Interviewer: Which surface of the target, a Dabb family protein from Eubacteriales, does this nanobody cover? Both chains are numbered sequentially, with no antibody numbering scheme.

The target is: MVRHIVLWSLEGNLTKQEKKETAGKIKELLEPIKEKVPGAVKVEVIINELDSSNRDVALISEFTDTEALAAYQVHPDHLAAKEYIGSVAGNRACLDYEY

The starting nanobody is: EVQLVESGGGVVQPGGSLRLSCAASGFTFSMGYMFWYRQAAGIERELIASISSRGYINYVDSVKGRFTISRDNSENTMYLQMNSLRAEDTGLYYCAKLELVPGRPGPGGFGGALVWGQGTLVTVSS

Modelled complex:
């Protein structure tokens, strides 16, 4: 099993509501990919709602192995989502681990 | 040295069938994660079907119920059975293999890449 965790900050001078809407778009782009990639077990986008967080959006995802994670990353819908995310988000951190 | 060679394309009438083959070499085929893509003129390549090394399959909605992806590990060959063909299915059909690039930084970090065949042409016309 592989867990793939990514964190972003949303760029610009966005209100709390605008951040929630932008993160919602990211969620709409990423979560359906689970159904399209053999070996994707979980693709969940978390929208920050607490002031204690230093990031605005998280991807919490799980794959059967590193091959399935790689297949997710090359999927056309993921490539399109990454292009949108690159236009609205930054300060990216990523942690991948096997369990 | 991965090589993928597609065959089986041709001209067919609407409602007809074709079976495409992708002959593979240069890797352990039974462990390959494989795809079929197609490309209509002037458009980007479109993923249409995938089959994991473990045999799990996915189709895009436009081909579900009409196309069947399969593999024969004894022949190192992937297939695409295409039934109920439509004019919109016309295009170049490519097989592709997932290549793992350990530790390679890319947009989005750790990643895979695709190795492509040369394509086989499918024309659906009356």
């Amino acid at each position: 099993m592989v867990r793939h965790i990514v964190l972003w900050s949303l760029e610009g001078n966005l209100t709390k509501q605008e951040k929630k809407e932008t993160a919602g778009k990211i969620k709409e782009l990423l979560e359906p990919i689970k159904e399209k990639v053999p070996g994707a077990v979980k693709v969940e986008v978390i929208i920050n709602e607490l002031d204690s967080s230093n990031r605005d959006v998280a991807l919490i995802s799980e794959f059967t192995d590193t091959e399935a994670l790689a297949a997710y990353q090359v999927h056309p819908d993921h490539l399109a989502a990454k292009e949108y995310i690159g236009s609205v988000a930054g300060n990216r951190a990523c942690l991948d681990y096997e369990y | 040295e991965v090589q993928l060679v597609e065959s089986g394309g041709g001209v067919v009438q609407p409602g007809g069938s074709l079976r495409l083959s992708c002959a593979a070499s240069g890797f352990t085929f039974s462990m390959g994660y494989m795809f079929w893509y197609r490309q209509a003129a002037g458009i980007e390549r479109e993923l249409i079907a995938s089959i994991s090394s473990r045999g799990y399959i996915n189709y895009v909605d436009s081909v579900k119920g009409r196309f069947t992806i399969s593999r024969d590990n004894s022949e190192n060959t992937m297939y695409l059975q295409m039934n109920s063909l439509r004019a919109e299915d016309t295009g170049l059909y490519y097989c592709a293999k997932l290549e793992l690039v350990p530790g390679r930084p890319g947009p989005g970090g750790f990643g895979g890449a695709l190795v492509w065949g040369q394509g086989t042409l499918v024309t659906v016309s009356s």

Designer: It covers a largely helical stretch from T66 to P76 and a neighbouring patch around P38. The binder's Y33 and L98 rest against the helix, and its framework residue L47 meets H75 and P76. In CDR2, N58 lies against the target's K36 and P38, S53 hydrogen-bonds to E67, and R54 forms a salt bridge with D65. None of these binders has been made or tested, so structures and outcomes alike are predictions.

Interviewer: What does F110L do in the binder's CDR3?

Designer: The prediction is about level, so F110 stays. Phenylalanine leans on the target's T66 and makes a backbone hydrogen bond to Q73. Leucine only grazes Q73, and the binder's L47 loses contact with H75, which suggests these contacts add little here.

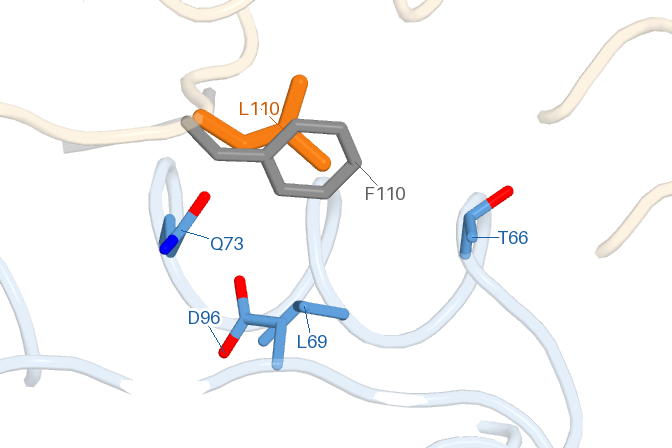
F110L is shown with the old side chain in gray, the new one in orange, and target residues T66, L69, Q73 and D96 in blue. The close-ups each come from a single predicted structure, whose polar contacts are dashed; only those that persist from model to model count as bonds in the text.

Interviewer: And L114A, further along that loop?

Designer: That variant is predicted to bind worse. Leucine just brushes the target's V74, yet with alanine the model cannot place the binder reliably. So light a contact hardly explains this; leucine may also support the loop's shape.

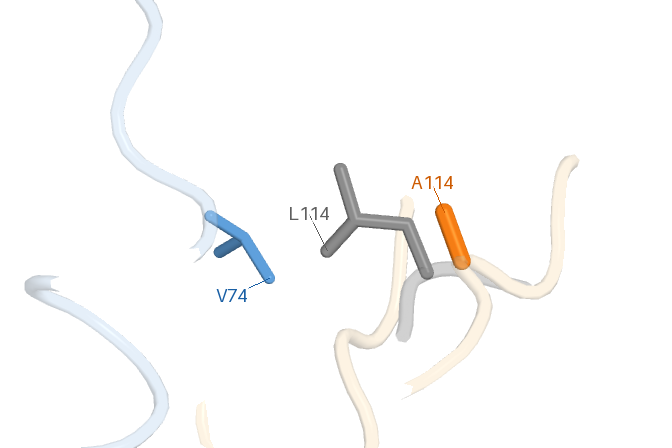
L114A is laid onto the earlier design's pose, beside target residue V74.

Interviewer: What about L100D, also in CDR3?

Designer: It is expected to hurt. Leucine has only a glancing contact with the target's A70, and the aspartate variant has no dependable pose. A negative charge may be unwelcome near the target's acidic E67.

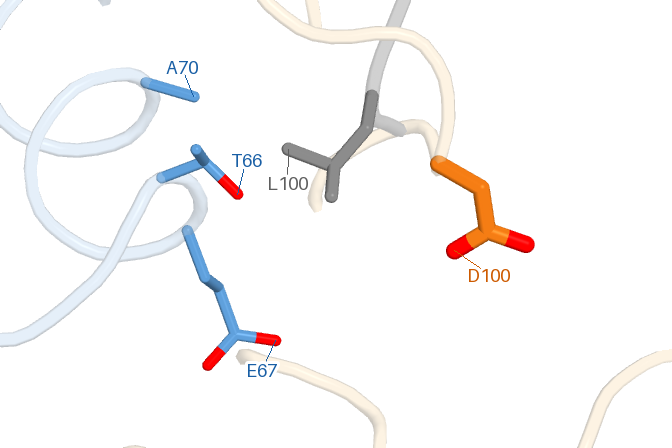
L100D is laid onto the earlier pose, with target residues T66, E67 and A70.

Interviewer: How does L114Y fare?

Designer: It comes out behind in the prediction. Leucine's light touch on the target's V74 gives way to an uncertain placement of the binder. Since both a smaller and a larger residue lose, leucine's shape probably matters, and it stays.

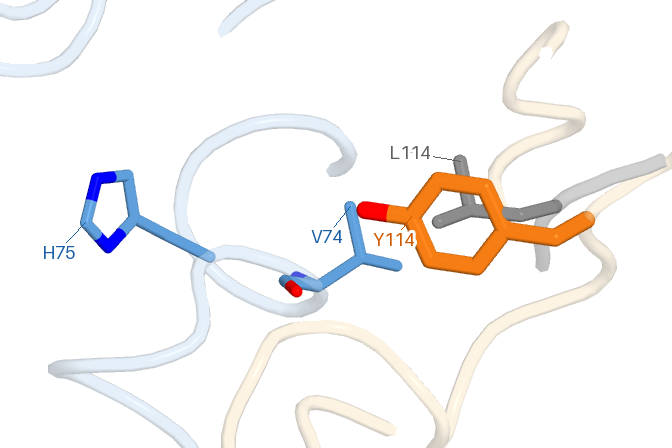
L114Y is overlaid on the earlier pose, near target residues V74 and H75.

Interviewer: What happens in CDR1 with Y33R?

Designer: The variant is less likely to bind, by the model. Tyrosine lies against the target's P38, E67 and A71 and hydrogen-bonds to the backbone of P38. Arginine yields no trustworthy pose. It could in principle pair with E67, but a flexible, charged chain may be a poor substitute for the ring.

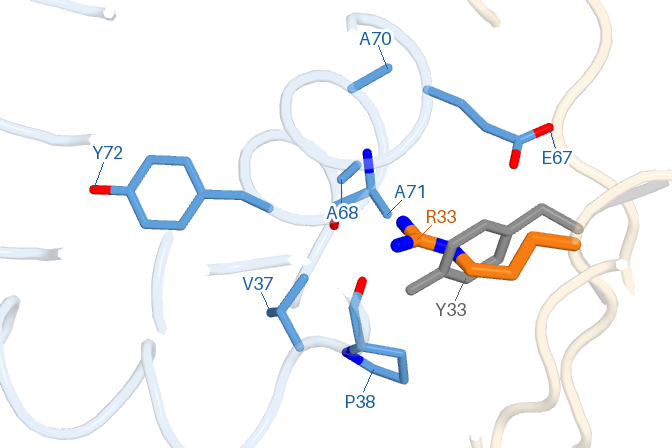
Y33R is laid onto the earlier pose, among target residues including P38, E67 and A71.

Interviewer: And P107Y in CDR3?

Designer: It comes out ahead in the prediction and becomes the best design so far. Proline has no lasting contact with the target, whereas tyrosine rests against R92 and makes a backbone hydrogen bond to it. Aromatic rings sit well against arginine, and removing proline may also free the backbone to bond.

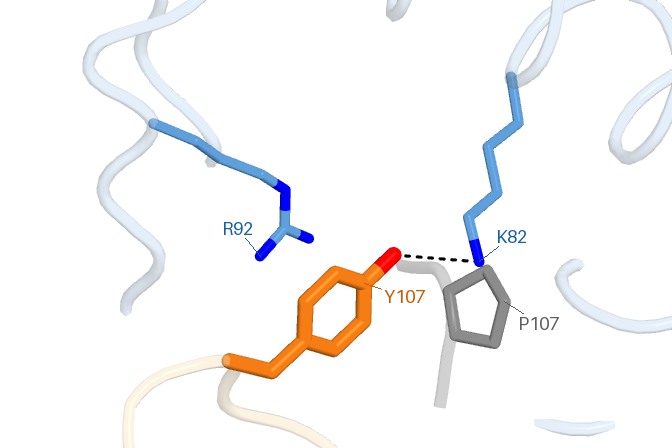
P107Y is shown with target residues K82 and R92, the old binder laid onto the new pose.

Interviewer: With Y107 in place, what does G109V do?

Designer: It is inferior by the score, so glycine stays. Both residues merely skim the target's D96, so the contacts do not explain the loss. Valine may restrict a bend that glycine allows in CDR3.

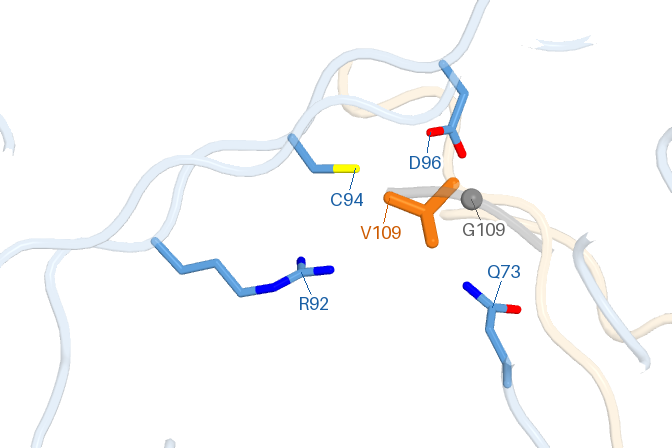
G109V appears with target residues Q73, R92, C94 and D96.

Interviewer: What about Y33W?

Designer: Predicted binding is worse, and tyrosine is kept. Tryptophan retains the packing against the target's P38, E67 and A71 and spreads to V37 and A68, but lacks the hydrogen bond to P38. Elsewhere, the binder's Y37 and L114 settle against P76 and V74 respectively, while its L98 loses packing with E67 and its Y107 with R92. The larger ring seems to shift the fit of the whole interface.

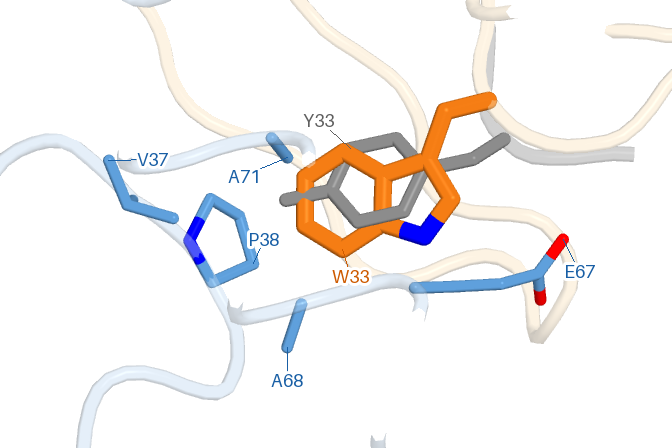
Y33W is shown among target residues V37, P38, E67, A68 and A71.

Interviewer: How does F110Q compare?

Designer: This variant is more likely to bind, by the model, so Q110 joins Y107 in the best design so far. Where phenylalanine packs only against the target's T66, glutamine also reaches L69 and A70 and makes a backbone hydrogen bond to D96. Its slender, flexible side chain may follow the helix more closely. The gain comes even though the binder's R104 now sits near the target's K82, another positive charge.

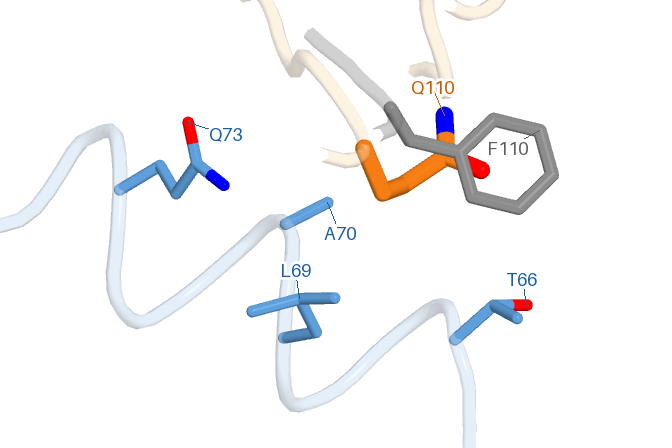
F110Q is shown with target residues T66, L69, A70 and Q73.

Interviewer: What does N58S do in CDR2?

Designer: It makes no clear difference to the prediction, and N58 remains. Asparagine hydrogen-bonds to the backbone of the target's E35 and lies against K36 and P38. Serine keeps the P38 contact and bonds to the backbone of K36 instead, apparently a fair exchange. The binder's R104 also moves away from K82.

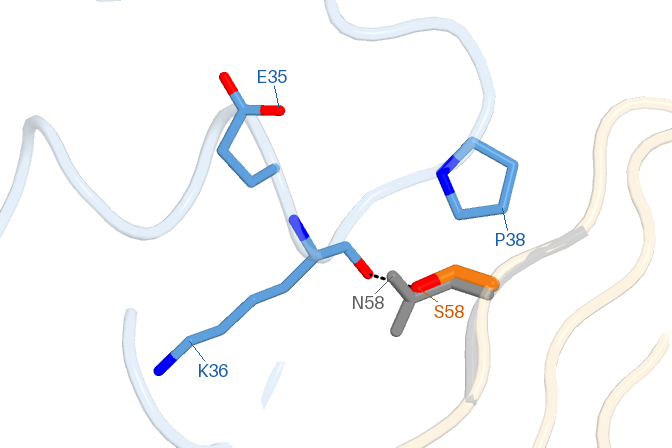
N58S appears beside target residues E35, K36 and P38.

Interviewer: And S52L, in the same loop?

Designer: That is predicted to bind far worse. Serine only brushes the target's P38, and with leucine no reliable pose emerges. There may be too little room for a bulky side chain, or the hydroxyl may help organize CDR2.

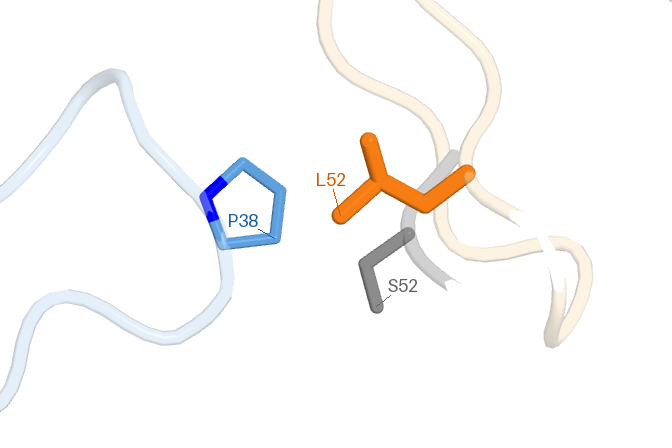
S52L is shown next to target residue P38.

Interviewer: What about N58Q?

Designer: It falls behind in the prediction. Glutamine still lies against the target's K36 and P38 but loses the bond to the E35 backbone. The binder's Y33 also loses its hydrogen bond and packing with P38, and the parting of R104 from the target's K82 does not compensate. Since serine is tolerated, the extra length is the likely problem.

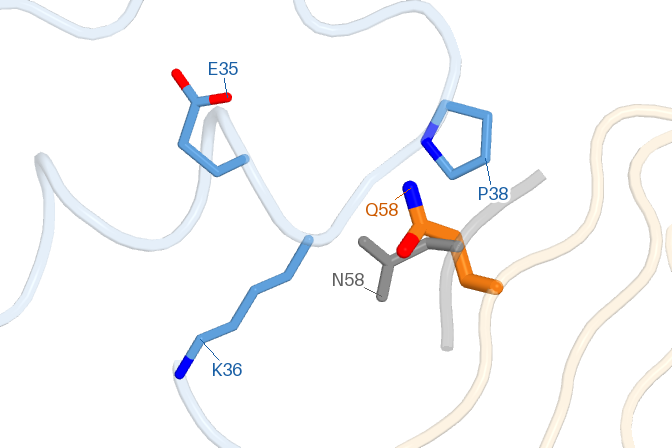
N58Q is drawn with target residues E35, K36 and P38.

Interviewer: How does Q110Y fare?

Designer: It is far inferior by the score, so glutamine stays. Tyrosine keeps the contact with the target's T66 but gives up L69, A70 and the backbone bond to D96, although the binder's R104 again leaves K82. Like phenylalanine, it may be too rigid to follow the helix, and its hydroxyl could add crowding.

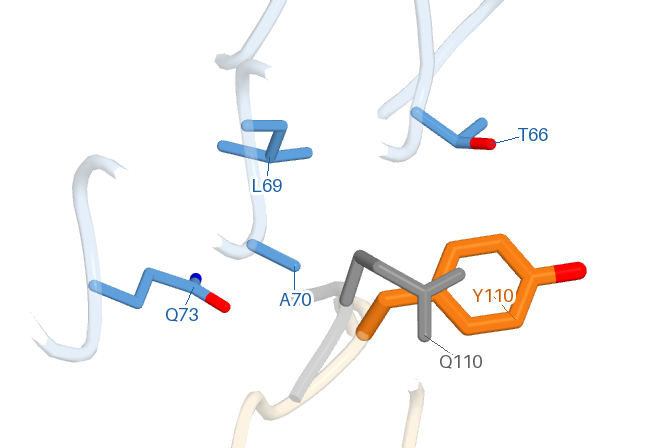
Q110Y appears with target residues T66, L69, A70 and Q73.

Interviewer: What happens with L98N, near the start of CDR3?

Designer: It is expected to hurt badly. Leucine spans the target's E67, A70, A71 and V74, a mostly nonpolar helix face, while asparagine leaves the pose unresolved. Burying an amide there would probably cost its bonds to water with little in return.

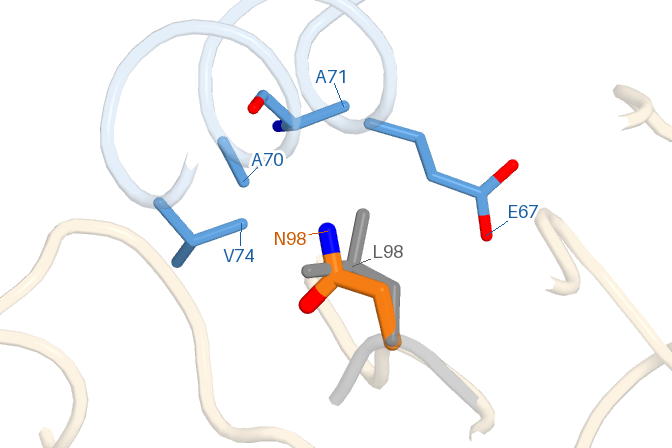
L98N is laid onto the earlier pose, with target residues E67, A70, A71 and V74.

Interviewer: And I57T in CDR2?

Designer: It is predicted to bind better, and T57 is carried into the best design so far. Isoleucine and threonine both only graze the target's P38, so the contacts offer no explanation. A smaller, more polar residue may simply suit the edge of the interface.

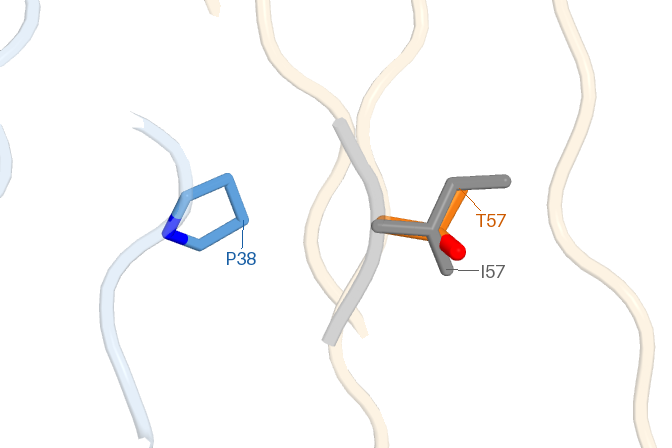
I57T is shown beside target residue P38.

Interviewer: What does G108F do in CDR3?

Designer: The model makes it less likely to bind, so glycine is retained. Glycine lightly touches the target's R92 and C94, while phenylalanine presses against K82 and R92 and makes a backbone hydrogen bond to K82. However, the binder's Y107 loses its packing with R92, and Q110 loses its contact with L69 and a backbone bond to Q73. The ring appears to gain its contacts at its neighbours' expense.

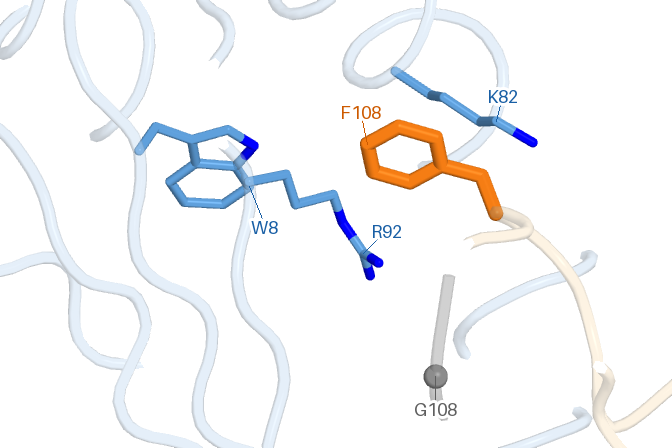
G108F is shown with target residues W8, K82 and R92, the old binder laid onto the new pose.

Interviewer: Which design is best overall?

Designer: The one carrying I57T, P107Y and F110Q, which comes out far ahead of the start in the prediction and has a confidently modelled interface.

Its sequence is: EVQLVESGGGVVQPGGSLRLSCAASGFTFSMGYMFWYRQAAGIERELIASISSRGYTNYVDSVKGRFTISRDNSENTMYLQMNSLRAEDTGLYYCAKLELVPGRPGYGGQGGALVWGQGTLVTVSS

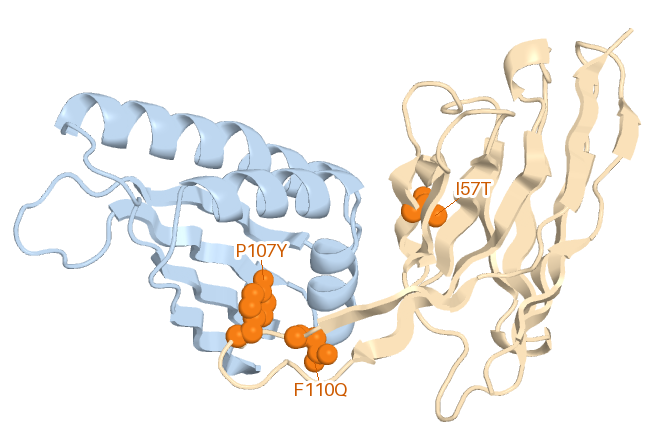
The whole final complex shows the target in pale blue and the binder in pale orange, with the side chains changed by I57T, P107Y and F110Q as orange spheres.

Interviewer: So what does this target want from a binder?

Designer: The predictions favor nonpolar L98 on the target's helix, with Y33 bridging that helix and P38 through its ring and hydrogen bond. They also favor tyrosine at binder position 107 against R92, flexible glutamine at 110 along T66, L69 and A70, and a short hydrogen-bonding residue, asparagine or serine, at 58. Threonine is preferred at 57 and leucine at 100 and 114, for less certain reasons.

They disfavor aspartate at binder position 100, asparagine at 98, arginine or tryptophan at 33, a longer side chain at 58 and an aromatic ring at 110. They also favor keeping the binder's S52, G108 and G109 small, since a position with little target contact is not necessarily free to grow.